Editing a nanobody against CDP-glucose 4,6-dehydratase

The target, from Candidatus Accumulibacter and possibly just one domain of the enzyme: MEELVIQPAFWKDRRVLLTGHTGFKGSWLAMWLQSMGARVVGYALPPSTQPNLFELAGLARQMVSILADIRDPERLRRAFTDHPPEVVFHLAAQARINLFCP

The starting nanobody: QVQLQESGGGLEQAGDSLRLSCAASGLLFSWAPLGWFRQAPGKEREFVAYISYSGASTYYTNSVKGRFTISRDNAKNTVYLQMNSLKPEDTAVYYCARSNTIDYYEDESTYSYWGQGTQVTVSS

Numbering is sequential along each chain, with no antibody scheme. All structures and outcomes here are computed, not measured.

The site spans several target strands and the neighboring helices and loops. In CDR1, the binder's Trp31 lies against the target's Arg15, Val16, Arg39, Val40, Val41 and His83. CDR2 serines hydrogen-bond to the target's Asp82, while CDR3 follows the strand around Ser65 and reaches Arg75 and Arg78. This nanobody is the initial working design, and each candidate is made from, and compared with, the working design of the moment.

The first candidate combines P33A in CDR1 with S52I in CDR2 and ranks far lower, so it is dropped. Originally Pro33 rests on the target's His83, and Ser52 hydrogen-bonds to its Asp82. The candidate cannot be placed reliably on the target. Branched isoleucine may crowd the aspartate, but either edit could be responsible.

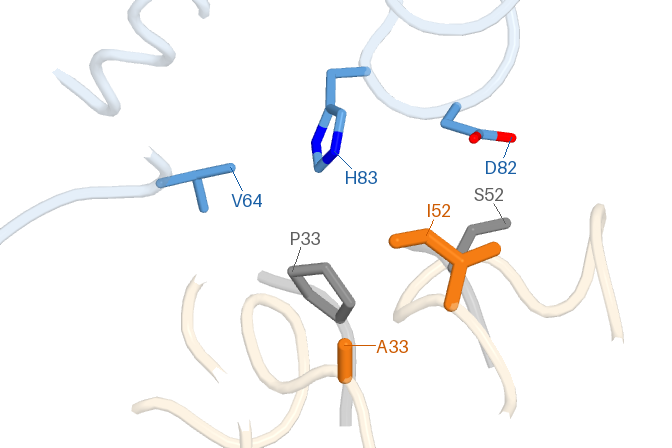
S52I and P33A near the target's Val64, Asp82 and His83, with old side chains gray, new ones orange and target residues blue. In every panel, a dashed line is a polar contact in that particular model; the discussion ignores those that don't recur across predictions.

N100V with T101L, in CDR3, is predicted to improve binding. Val100 keeps the backbone hydrogen bond to the target's Ser65 and adds packing on Gln62 and Met63. Leu101 trades threonine's hydrogen bond for packing on the target's Ser65 and Leu67. Nonpolar side chains seem to suit this strand, even though the binder loses its contacts with Arg78. Both edits enter the working design.

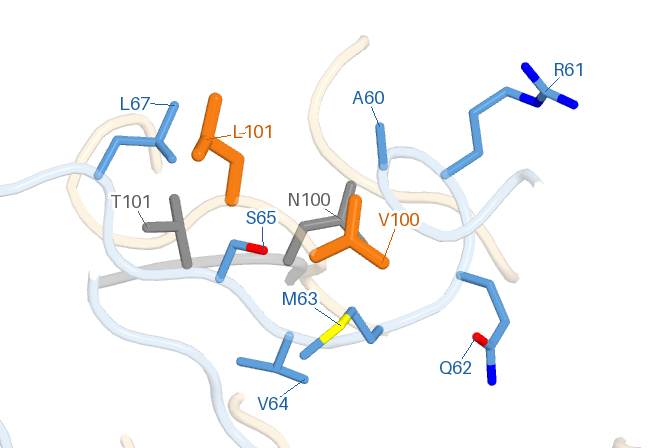
N100V and T101L beside target residues Ala60 through Ser65 and Leu67.

I102P, next along the loop, also ranks higher and is kept. Ile102 touches the target's Val64, Ile66 and His83 and makes a backbone hydrogen bond with Ser65. Proline retains only Val64, although the binder's Ser54 picks up the target's Pro84. The thinner contacts don't explain the gain; perhaps the ring holds CDR3 in a suitable shape.

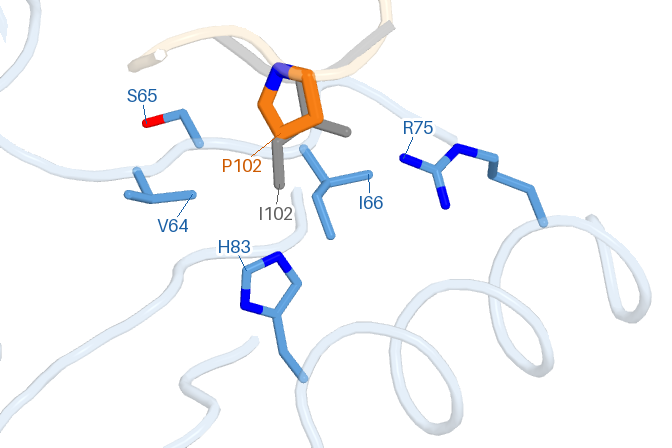
I102P with the target's Val64, Ser65, Ile66, Arg75 and His83.

R98K, at the base of CDR3, is predicted to be neutral. Lysine hydrogen-bonds to the backbone of the target's Gln62 just as arginine does, so either long, positive donor appears adequate. Arg98 stays.

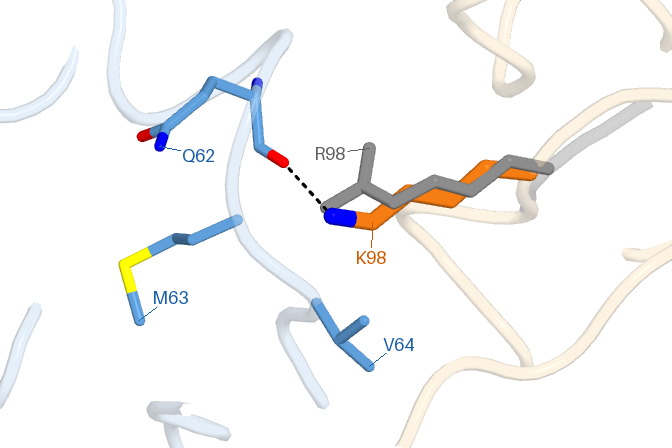
R98K next to the target's Gln62, Met63 and Val64.

Y113F, at the other end of CDR3, ranks about level and is not adopted. Tyrosine only grazes the target's Gln62, and phenylalanine has no consistent partner, so the hydroxyl probably contributes little. Meanwhile the binder's Val100 shifts from the target's Gln62 and Met63 to Arg61.

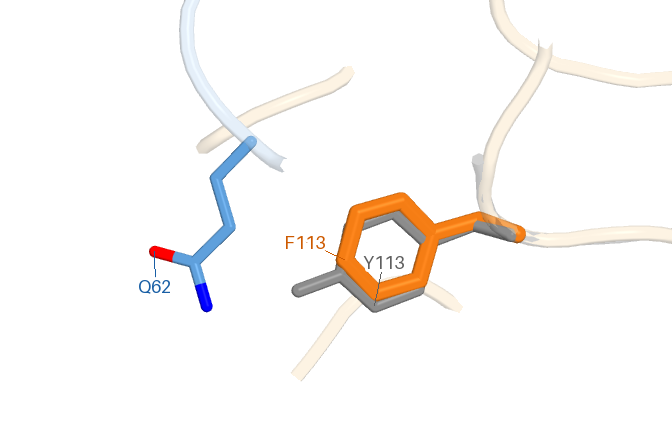
Y113F and the target's Gln62.

In CDR1, L27V makes no real predicted difference. Leucine leans on the target's Asp13 and Arg39, whereas the shorter valine just brushes them and Gly37. That packing looks dispensable, though the working design keeps Leu27.

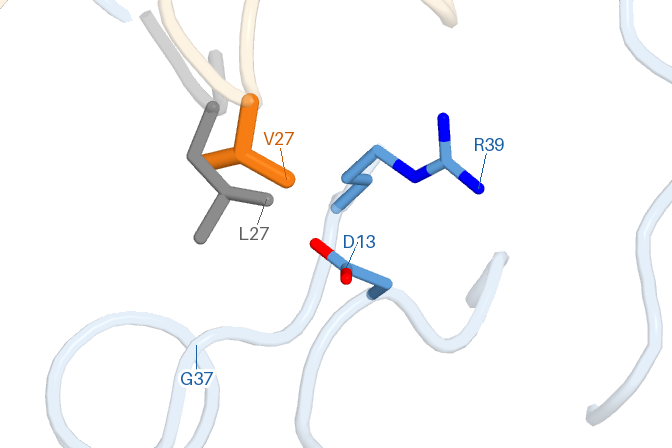
L27V near the target's Asp13, Gly37 and Arg39.

Pairing L27M with S57V in CDR2 is predicted to be strongly deleterious, and both are discarded. With no trustworthy pose, the new contacts cannot be read. Valine cannot supply Ser57's hydrogen bond to the target's Asp82, which makes it a plausible culprit, but methionine at 27 is not cleared.

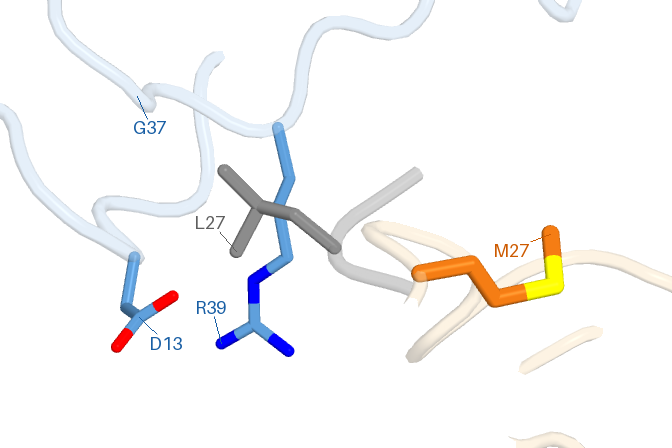
L27M laid onto the earlier design's pose, with the target's Asp13, Gly37 and Arg39.

P102M scores below the working design. Methionine keeps proline's contact with the target's Val64, adds Ile66, Asp82 and His83, and restores the backbone hydrogen bond with Ser65. Like isoleucine, it touches more yet fares worse, which suggests that proline's constraint on the backbone matters more than reach. Pro102 remains.

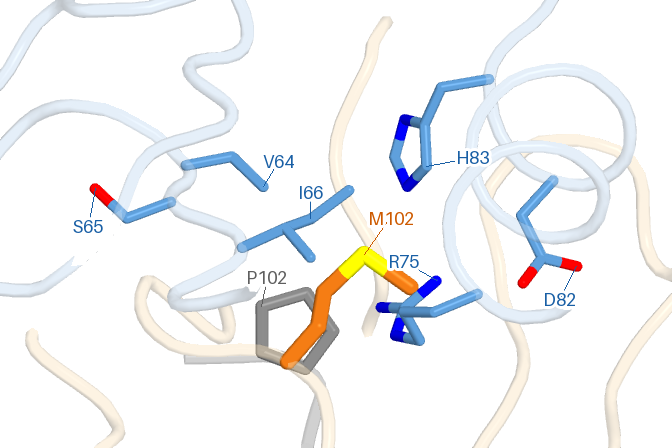
P102M among the target's Val64, Ser65, Ile66, Arg75, Asp82 and His83.

Y53F, in CDR2, leaves the ranking essentially unchanged. Tyrosine sits against the target's Arg15 in this comparison, while phenylalanine settles on Pro84, which the binder's Ser54 stops touching. This looks like an even exchange, and Tyr53 is retained.

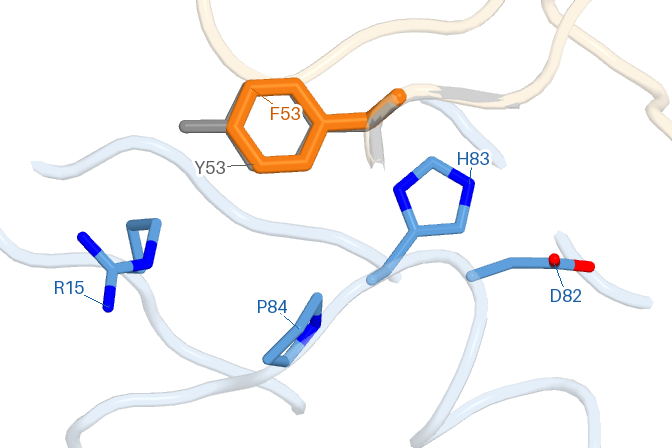
Y53F with the target's Arg15, Asp82, His83 and Pro84.

The triple edit S52A, S112Y and Y113H is predicted to strengthen binding and becomes the working design. In CDR2, Ala52 still fits against the target's Asp82, without serine's hydrogen bond. In CDR3, Tyr112 lies on the target's Arg61, which serine hardly reached, while His113 stays as peripheral as the tyrosine it replaces. Pro102 also gains the target's Ile66. An aromatic ring against arginine is an appealing explanation, but the edits are not separated here.

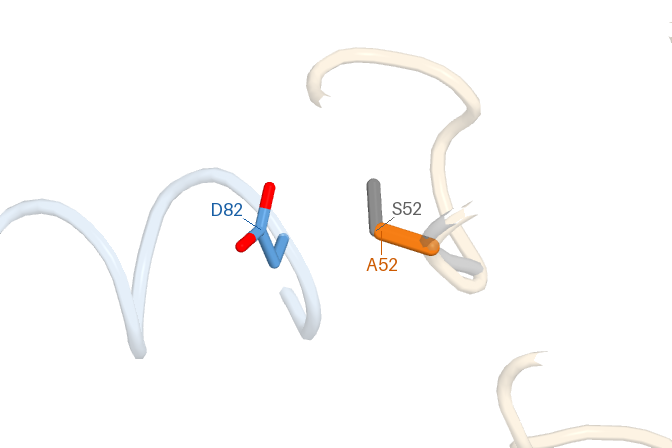
S52A beside the target's Asp82.

Y112D is predicted to weaken binding and is rejected. One might expect aspartate to pair with the target's Arg61, but it only skims that residue and Gln62. The binder's Leu28 also lets go of Gln62, and its Pro102 of Ile66. Here a broad ring apparently serves the arginine better than a short, oppositely charged side chain.

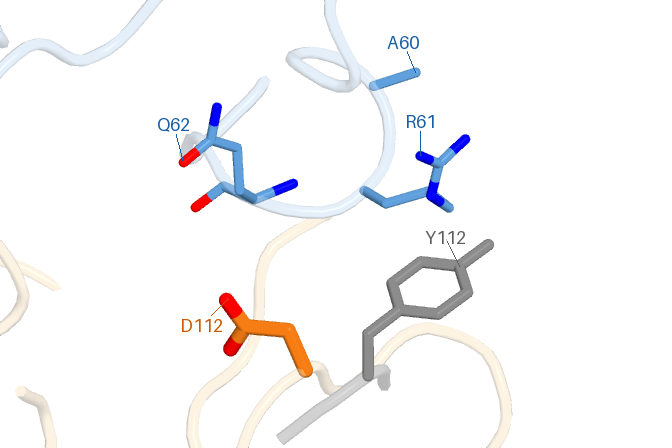
Y112D near the target's Ala60, Arg61 and Gln62.

L28F in CDR1 together with D103F in CDR3 ranks lower, and neither is carried forward. Phe28 fails to maintain leucine's contact with the target's Gln62. Phe103 packs on the target's Ile66 and Arg75 but forfeits aspartate's salt bridge to Arg75. Either loss could account for the decline, and the added packing seemingly doesn't compensate.

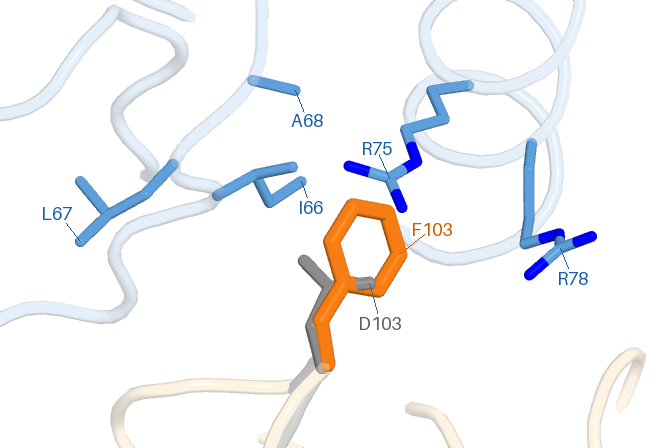
D103F with the target's Ile66, Leu67, Ala68, Arg75 and Arg78.

Combining V100N, Y112D and H113Y is predicted to impair binding severely, so the working design stands. Asn100 still pairs with the backbone of the target's Ser65 and touches Met63, but swaps packing on Gln62 for a backbone hydrogen bond to Arg61. Asp112 again scarcely reaches Arg61, Tyr113 finds no stable partner, and the binder's Leu28 and Pro33 lose their contacts. The drop exceeds that of Y112D alone, hinting that Val100 matters, though no candidate isolates it.

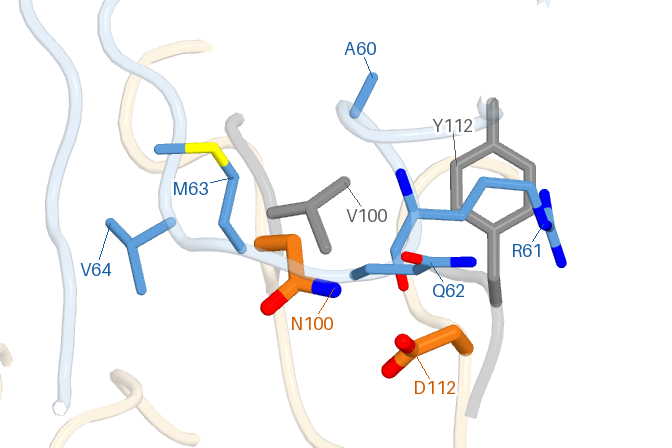
V100N and Y112D alongside target residues Ala60 through Val64.

S30G in CDR1 with H113Y is predicted to be neutral and is set aside. Glycine gives up serine's hydrogen bond to the target's Arg39, and tyrosine, like histidine, only grazes Arg61 and Gln62. Unless the edits offset each other, neither that bond nor the choice of ring at 113 counts for much.

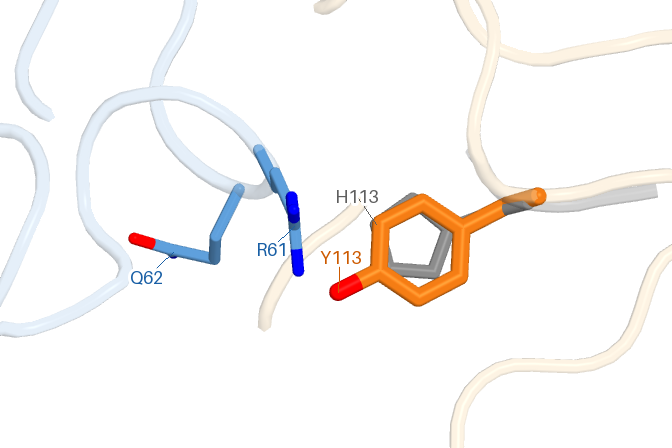
H113Y near the target's Arg61 and Gln62.

Y53T scores on a par with the working design, whose Tyr53 now rests on the target's His83. Threonine keeps that contact and adds a hydrogen bond to it, but the binder's Ser30, Trp31 and Pro102 lose the target's Arg39, Val41 and Ile66, respectively. Gains and losses may cancel. The edit is not kept.

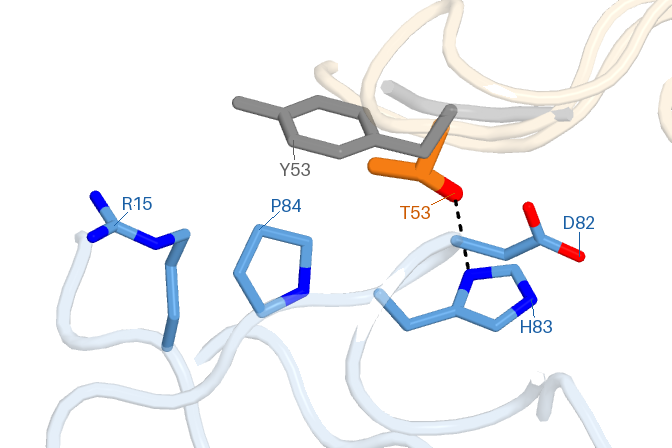
Y53T with the target's Arg15, Asp82, His83 and Pro84.

L28I with Y53S also ranks about the same and is not adopted. Isoleucine has a weaker hold on the target's Gln62 than leucine. Ser53 still touches the target's His83, now with a hydrogen bond, and pairs with the backbone of Asp82, while the binder's Pro102 loses Ile66. Position 53 appears to accept small polar residues as readily as rings.

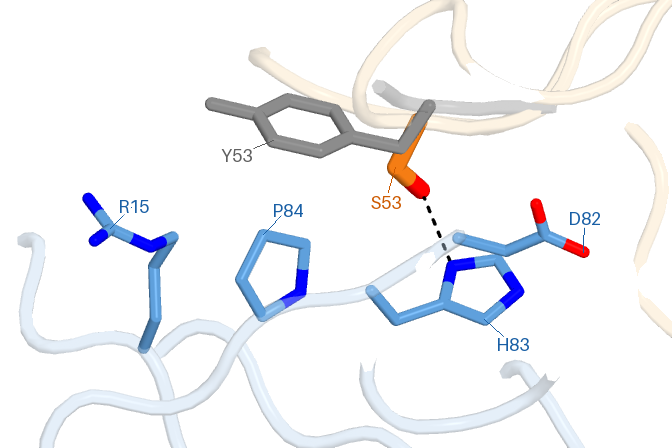
Y53S with the target's Arg15, Asp82, His83 and Pro84.

The best design overall carries S52A, N100V, T101L, I102P, S112Y and Y113H. It ranks far above the start, and its interface is predicted with confidence.

Its sequence: QVQLQESGGGLEQAGDSLRLSCAASGLLFSWAPLGWFRQAPGKEREFVAYIAYSGASTYYTNSVKGRFTISRDNAKNTVYLQMNSLKPEDTAVYYCARSVLPDYYEDESTYYHWGQGTQVTVSS

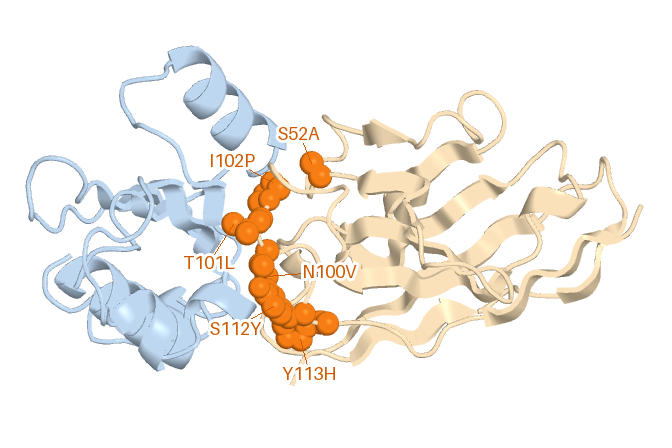
The whole final complex, target pale blue and binder pale orange, with side chains that differ from the start as orange spheres.

The predictions favor a CDR3 that follows the target's Gln62 to Leu67 stretch with nonpolar valine and leucine at 100 and 101, then proline at 102. They also favor tyrosine at 112 against the target's Arg61, and support keeping Asp103 paired with Arg75. The binder's Trp31 covers a broad patch from the target's Arg15 to Pro85, though it is never varied. Around the target's Asp82 and His83, the preferred arrangement is Pro33, a small residue at 52, and hydrogen-bonding serines at 54 and 57.

Binder positions 53 and 113 look tolerant, as do Val27, Gly30 and Lys98. Avoid aspartate at 112 and isoleucine or methionine at 102. Treat branched hydrophobics at 52 or 57, Ala33, Met27, Asn100 and phenylalanine at 28 or 103 with caution, since their poorer predictions all come from combined edits.